# A Helical Minibinder Against PatD

A phenylalanine, with its broad, flat ring, stands out on one helix of PatD, the heterocyst frequency control protein of *Prochlorothrix hollandica*. The sequence used here may be only one domain of this target.

Target: MAALQHHLQEGDRASDLIQEAFPPLHQFFQHHIATAQAPETLGTGSNRFQAIQTEVHKQMRLLALDMMFLRTAHPGAKQALRLQQIEQRLNLLQTYCGAIADLLPPP

Starting binder, 83 residues: EEEEEEEEEEEEKKKKRKKAIKEISKIIKALLSIEVRKYAKLVKALAKSISDSSDKKILLLLVKLLPLFAKLAYYLIEEEEKE

Folding the sequences together gives this model.
């Protein structure tokens, strides 16, 4: 968290900020979501839940790799493509999380 | 009689575990809520300082994802309570 505040300068700010913003999100996922077992109470909906959950786990792993490669990427076309891929994965993750939430009873 | 007493003792252990899990779940949910608000506040403040719209967009997407993860975590914690 403190490192994010330090990177408020212009220039390479977005790449640094994105790389600093992701680890807390990733740790939250790993500690609270990735280790949890699929609910057994979903009945016939469990196949859809498991399929979407598998995609969420996959996208989180790929996103972590994207963040790793972004850390070493130089400014330019390759960095821009990596950022575009990250955006696509984040949009996909939001869609998948919405789909899982629709299968779950309200909290 | 021994079977009945052992079954009742095991049921009491399950009730105590369920109560303990519920109390832990309340604490975890409260901590998750604090983490979510802290993260969102920090990332939104950083996003406001950035002029590049594509980079700001990615940061805002990260902010939006954490509440969705928290919702999933709350549900999974509650499902564990039912076990």
């Amino acid at each position: 968290m403190a490192a994010l505040q330090h990177h408020l300068q212009e220039g390479d700010r977005a790449s640094d900020l994105i790389q600093e913003a992701f680890p807390p999100l990733h740790q939250f996922f790993q500690h609270h979501i990735a280790t949890a077992q699929a609910p057994e109470t979903l009945g016939t909906g469990s196949n859809r839940f498991q399929a979407i959950q598998t995609e969420v786990h996959k996208q989180m792993r790929l996103l972590a790799l994207d963040m790793m490669f972004l850390r070493t990427a130089h400014p330019g076309a390759k960095q821009a493509l990596r950022l575009q891929q990250i955006e696509q994965r984040l949009n996909l993750l939001q869609t998948y999380c919405g789909a899982i939430a629709d299968l779950l009873p309200p909290p | 009689e021994e079977e009945e007493e052992e079954e009742e003792e095991e049921e009491e252990k399950k009730k105590k575990r369920k109560k303990a899990i519920k109390e832990i779940s309340k604490i975890i949910k409260a901590l998750l809520s604090i983490e979510v608000r802290k993260y969102a506040k920090l990332v939104k403040a950083l996003a406001k300082s950035i002029s590049d719209s594509s980079d700001k967009k990615i940061l805002l997407l990260l902010v939006k994802l954490l509440p969705l993860f928290a919702k999933l975590a709350y549900y999974l914690i509650e499902e564990e309570e039912k076990e």

Every structure and every judgment of binding below comes from computation, not experiment. Each trial alters the running best, initially the starting design, and is compared with it. Replacements are always in the binder, and the residues they touch belong to the target.

## The binder's two helices

Trial 1 makes K57D, reversing a charge in the second helix. The starting design has no reliable placement on PatD, so the old contacts are unknown. The replacement is predicted to be damaging, and the variant's placement is just as uncertain.

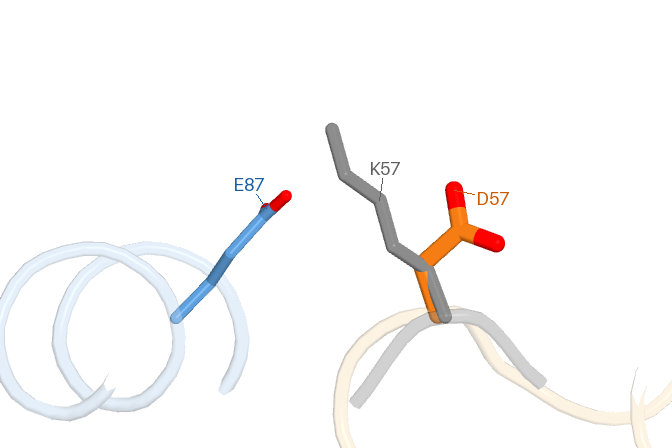
K57D near target Glu87, with the old side chain gray, the new one orange and target residues blue. In every panel, a dashed line is a polar contact in that particular model; the discussion ignores those that don't recur across predictions.

Trial 2, L62R, exchanges a leucine of unknown contacts in the same helix for a charged side chain. It is predicted to destabilize the complex. No dependable structure exists to explain why.

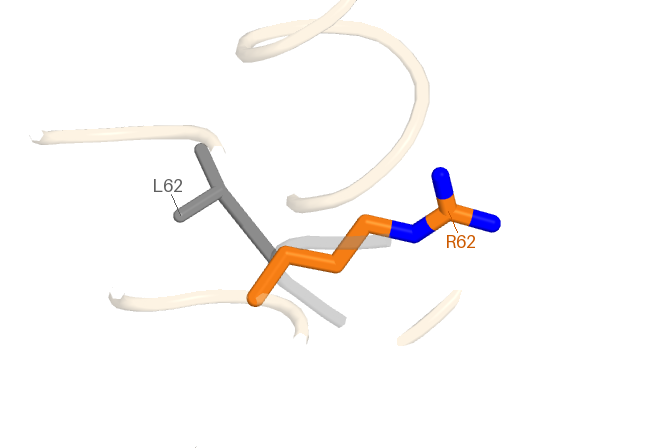
L62R, with the old binder laid onto the new pose and no target residue near enough to draw.

Trial 3 combines I28L and S49Q in the first helix with F69R in the second, again without known contacts. Together they are predicted to be damaging. The binder remains unplaced, and their effects cannot be separated.

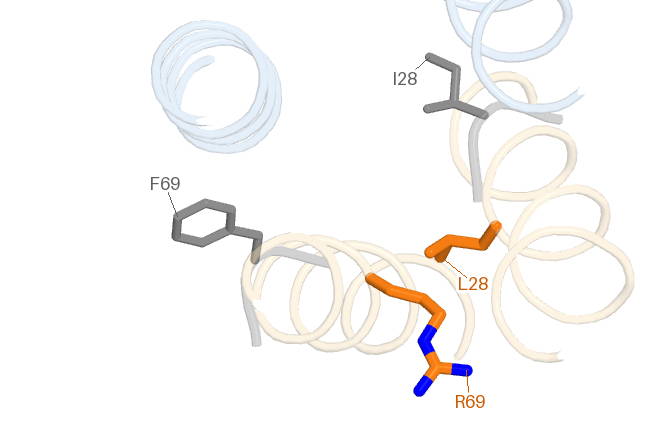
F69R and I28L, with the old binder superimposed on the new pose and no target residue within drawing range.

In trial 4, Y39V shrinks a first-helix tyrosine whose partners are still undefined. This too is predicted to be damaging, and no clear binding mode emerges.

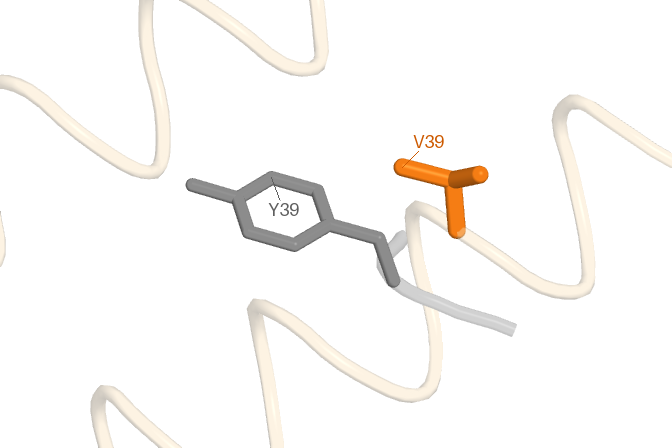
Y39V, with the old binder overlaid on the new pose and no target residue close enough to show.

## Around target Phe28

Trial 5 makes L32I, moving the branch point of a first-helix side chain with no established contacts. The change is predicted to stabilize the complex greatly and becomes the running best. The binder now has a well-defined position, with Ile32 against target Phe28 and His32. The branched shape may suit these rings, although that local fit hardly explains so large an effect.

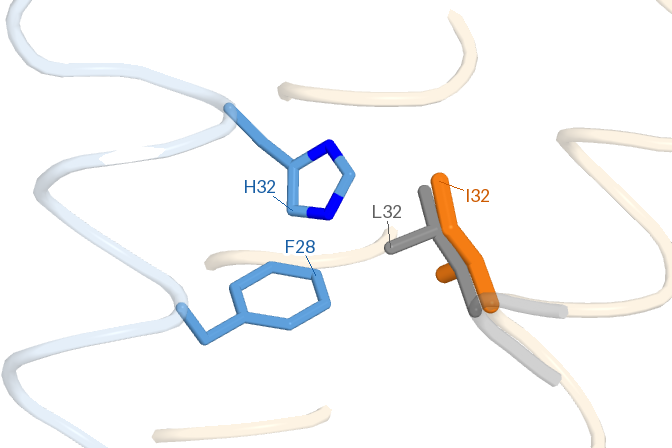
L32I beside target Phe28 and His32.

Trial 6 brings L66W, F69R and A73Y to the second helix. All three old residues touch target Phe28; Leu66 also meets Leu25, and Phe69 reaches Leu25, Phe29, Ile33, Met60 and Cys97. The set is predicted to be severely damaging, and the defined placement is lost. A charge in this hydrophobic patch, or crowding by larger rings, could be responsible.

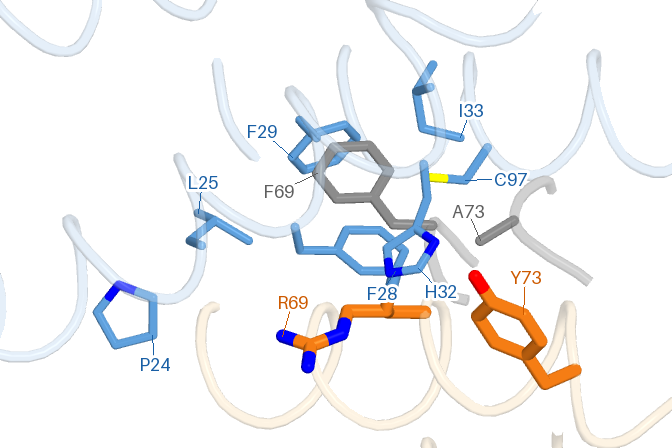
F69R and A73Y among target Leu25, Phe28, Phe29, His32, Ile33 and Cys97.

## Along the target's last helix

Trial 7, S54K, lengthens a second-helix serine that makes no lasting contact. It is predicted to be tolerated, with essentially no change, and is not kept. Lys54 lies against target Leu83 and Gln84 and forms a salt bridge with Glu87. An exposed ion pair may barely repay the cost of displacing water.

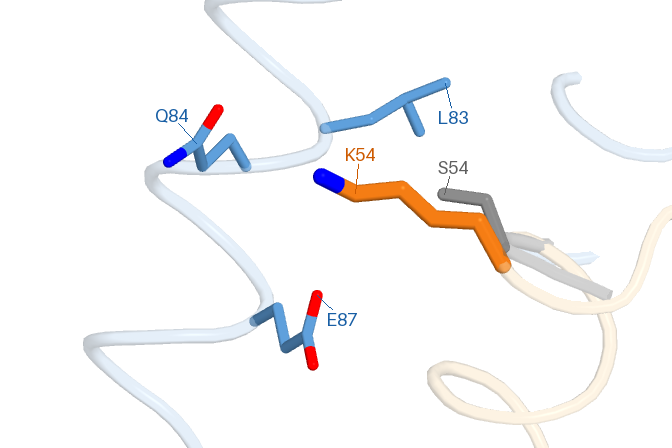
S54K with target Leu83, Gln84 and Glu87.

Trial 8 joins K64E, L66F and L72S in the second helix. Lys64 grazes target Gln94, Leu66 rests on Leu25 and Phe28, and Leu72 contacts Ile33, Phe49 and Ile100. The combination is predicted to destabilize the complex sharply, leaving no trustworthy binding mode. A small polar serine among hydrophobic partners is a plausible cause, but it is not tested alone.

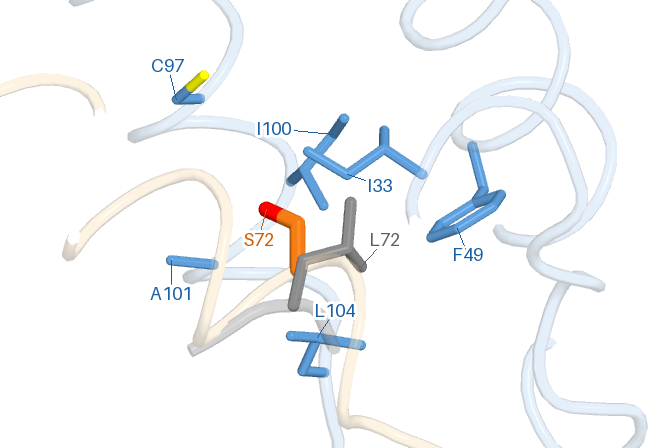
L72S amid target Ile33, Phe49, Cys97, Ile100, Ala101 and Leu104.

## Target Ala21 and the C-terminal loop

Trial 9 makes Y39W. Binder Tyr39 lies against target Met1, Ala21 and Pro24 and hydrogen-bonds to the Ala21 backbone. Tryptophan is predicted to be highly damaging, and the placement becomes uncertain. Aromaticity seems insufficient: the larger ring probably cannot put its donor where the tyrosine hydroxyl sits.

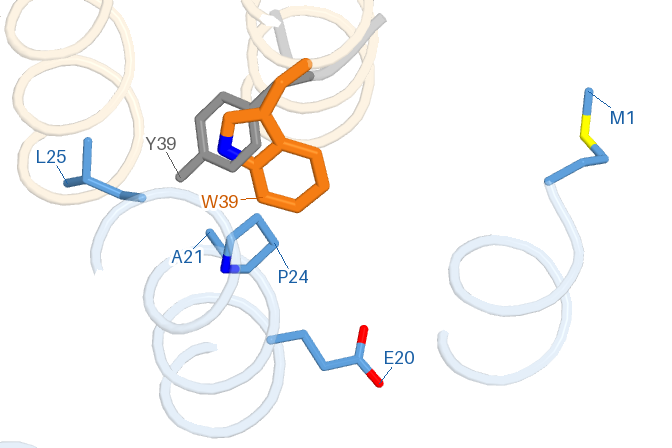
Y39W near target Met1, Glu20, Ala21, Pro24 and Leu25.

Trial 10, Y39M, replaces the same hydrogen-bonded ring with a flexible chain. A large destabilization is predicted, again without a settled placement. Methionine can pack but lacks a donor for the backbone, which may explain the loss.

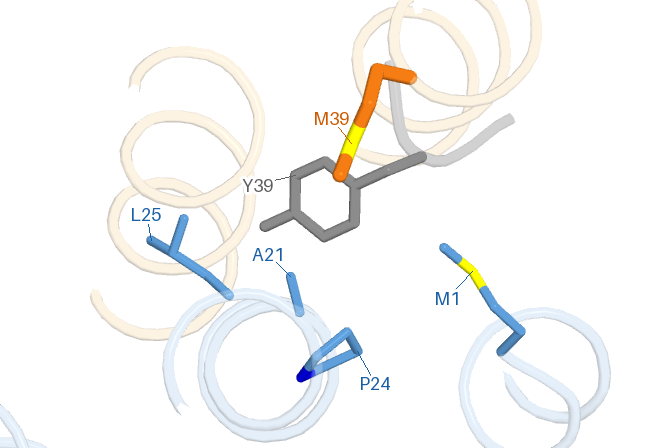
Y39M laid onto the earlier design's pose, near target Met1, Ala21, Pro24 and Leu25.

Trial 11 makes Y75R late in the second helix, where the tyrosine touches target Pro39, Leu104 and Pro105. It is predicted to be advantageous and joins the running best. Arg75 hydrogen-bonds to the backbone of Leu104 and Pro105 and lies against Leu104 and Pro107. Its long reach and polar tip likely suit the exposed carbonyls of this proline-rich tail. Nearby, binder Leu76 gains target Phe49 and Leu104, while binder Leu72 loses Phe49.

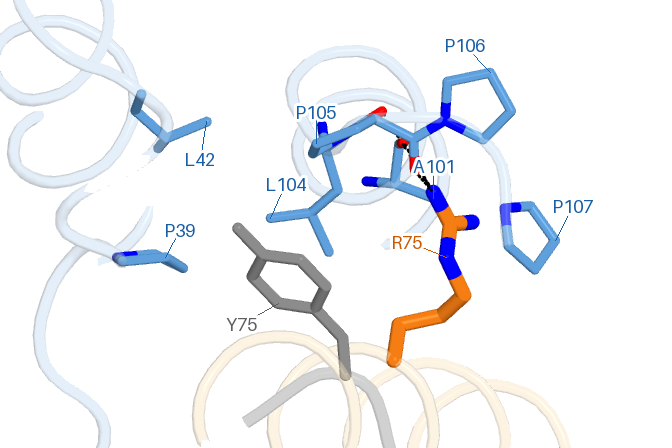
Y75R with target Pro39, Leu104, Pro105, Pro106 and Pro107.

Trial 12 applies Y39M to this new running best, where Tyr39 still touches target Ala21 and Pro24 and bonds to the Ala21 backbone. Once more it is predicted to be severely damaging. This time the binder stays placed: Met39 touches target Met1 and Pro24, but both the packing and the hydrogen bond at Ala21 are gone. That supports the inference that tyrosine's ring and hydroxyl work together.

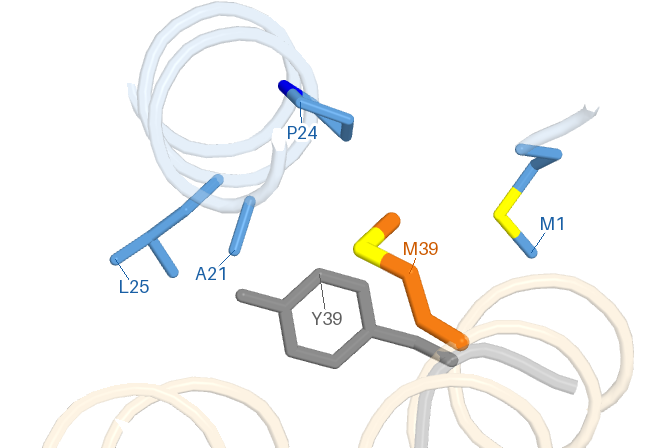
Y39M beside target Met1, Ala21, Pro24 and Leu25.

## The middle of the interface

Trial 13 combines E35Q, D52I and L68F. First-helix Glu35 brushes target Pro24 and Phe28, loop residue Asp52 has no regular partner, and second-helix Leu68 meets Gln94 and Cys97. The trio is predicted to destabilize the complex markedly. Gln35 rests on Phe28, Ile52 stays free, and Phe68 keeps the leucine's partners. Binder Leu62, Lys64 and Leu76 lose contacts, perhaps because the bulkier ring shifts the helix, but the cause is not isolated.

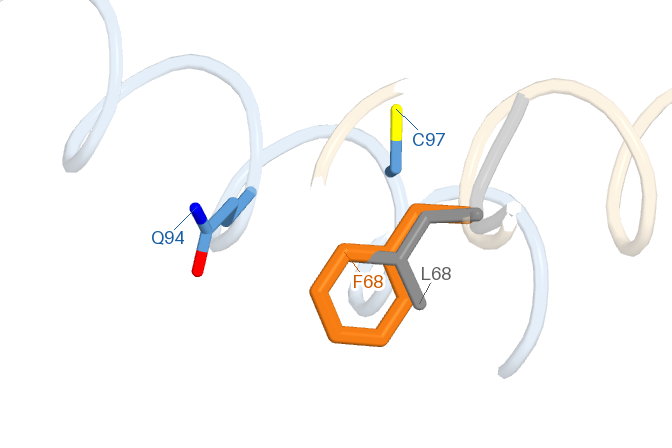
L68F against target Gln94 and Cys97.

Trial 14 makes E1S, L66F and F69M. Terminal Glu1 has no steady partner, Leu66 touches target Leu25 and Phe28, and Phe69 spans those residues plus Phe29, Ile33, Met60 and Cys97. The set is predicted to stabilize the complex and is carried forward. Ser1 stays free, Phe66 keeps the leucine's partners, and Met69 retains Leu25, Phe28, Phe29 and Ile33. A ring at 66 and a pliable chain at 69 may fit better together, though no single replacement can take the credit. Evidently Phe66, also present in trial 8, can be accommodated.

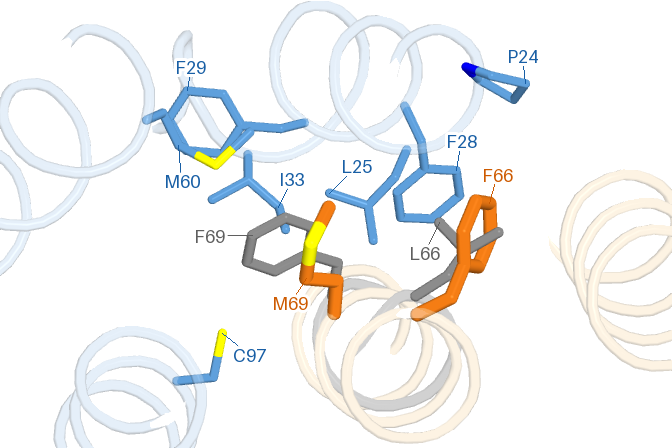
F69M and L66F with target Leu25, Phe28, Phe29, Ile33, Met60 and Cys97.

Trial 15 introduces L59V, L62R and K64R in the second helix. Leu59 touches target Leu17 and Ile18, Leu62 meets Ala21 and Leu90, and Lys64 lies against Gln94. The prediction is heavily damaging, with no reliable placement left. Burying a charge at 62 is a likely contributor, consistent with trial 2, although the other replacements may share the blame.

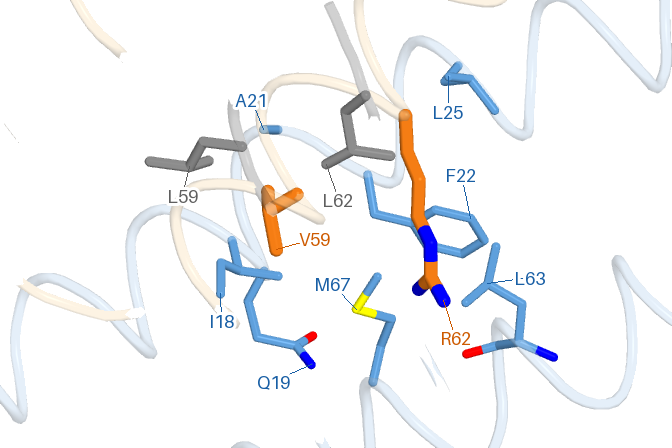
L62R and L59V laid onto the earlier design's pose, near target Ile18, Ala21, Phe22 and Leu25.

## The two ends of the binding surface

Trial 16, L72V, shortens a side chain touching target Ile33, Cys97, Ile100 and Ala101. It is predicted to be tolerated without gain, so leucine stays. Val72 keeps all but Ala101. Binder Arg75 loses its hydrogen bond to Pro105, while the first helix picks up target Met1. Position 72 apparently allows some latitude in hydrophobic size.

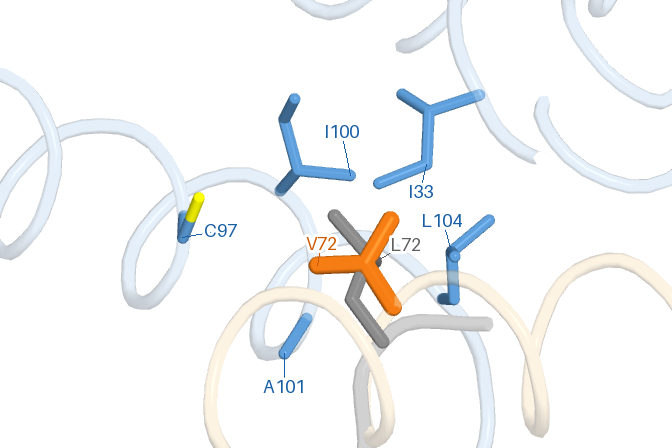
L72V among target Ile33, Cys97, Ile100, Ala101 and Leu104.

Trial 17 combines S25A, I50S and E80I. Only Ile50, in the connecting loop, has a steady partner, target Ala14. The set is predicted to be neutral and is not adopted. Ser50 just brushes target Leu17, and the other replacements stay clear, suggesting that these positions are peripheral.

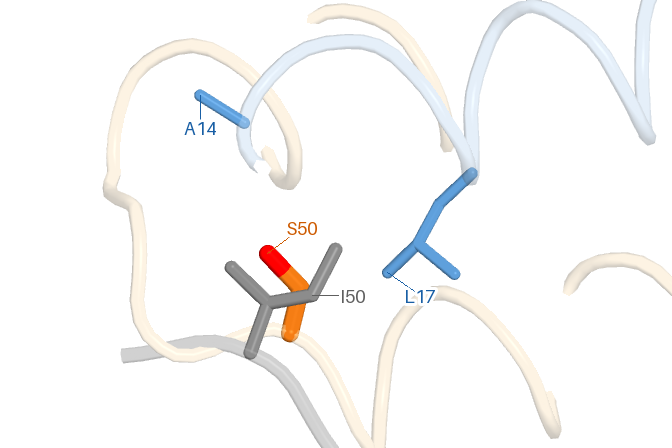
I50S near target Ala14 and Leu17.

Trial 18 makes Y39T, V43M and R75V. Tyr39 bonds to the target Ala21 backbone and touches Ala21 and Pro24, Val43 also meets Ala21, and Arg75 bonds to the Pro105 backbone and touches Pro107. Together they are predicted to destabilize the complex greatly, and its geometry becomes uncertain. Threonine is probably too short to reach the backbone and valine has no side-chain donor, though the individual costs are unknown.

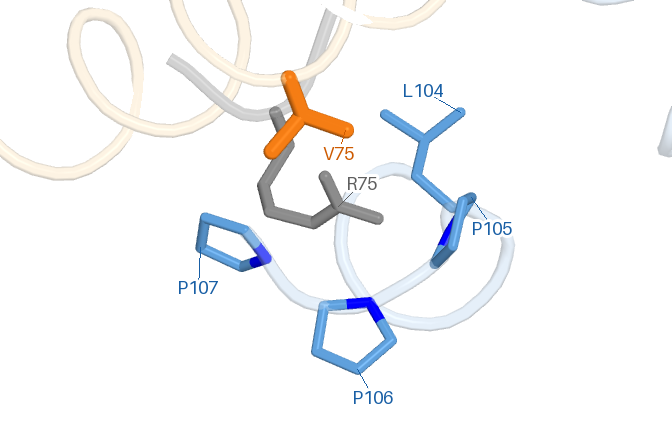
R75V beside target Leu104, Pro105, Pro106 and Pro107.

## The whole interface

The best design is that of trial 14, carrying E1S, L32I, L66F, F69M and Y75R. It has a well-defined modelled interface and is predicted to bind far better than the start.

Final binder: SEEEEEEEEEEEKKKKRKKAIKEISKIIKALISIEVRKYAKLVKALAKSISDSSDKKILLLLVKLFPLMAKLAYRLIEEEEKE

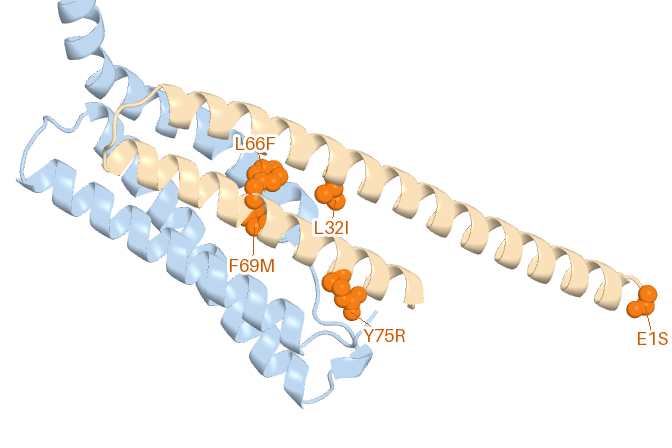
The final complex, with the target pale blue, the binder pale orange and side chains that differ from the start as orange spheres.

The predictions favor a long hydrophobic face. Binder Ile32, Phe66, Met69, Ala70 and Ala73 surround target Phe28, with isoleucine strongly preferred over leucine at 32. Binder Ile58, Leu59, Leu61, Leu62 and Leu65 cover target Ile18, Leu90 and their neighbors, while Leu72 and Leu76 continue toward Ile100 and Leu104. Either leucine or valine serves at 72.

They also favor side chains that reach the target backbone: tyrosine at 39 for Ala21 and arginine at 75 for Pro105. Lys57 pairs with target Glu87, and a further lysine at 54 adds no predicted benefit. The predictions most clearly discourage replacing Tyr39 or placing arginine at 62. Less certainly, since these changes come only in combination, they disfavor arginine at 69, serine at 72 and large rings at 68 or 73.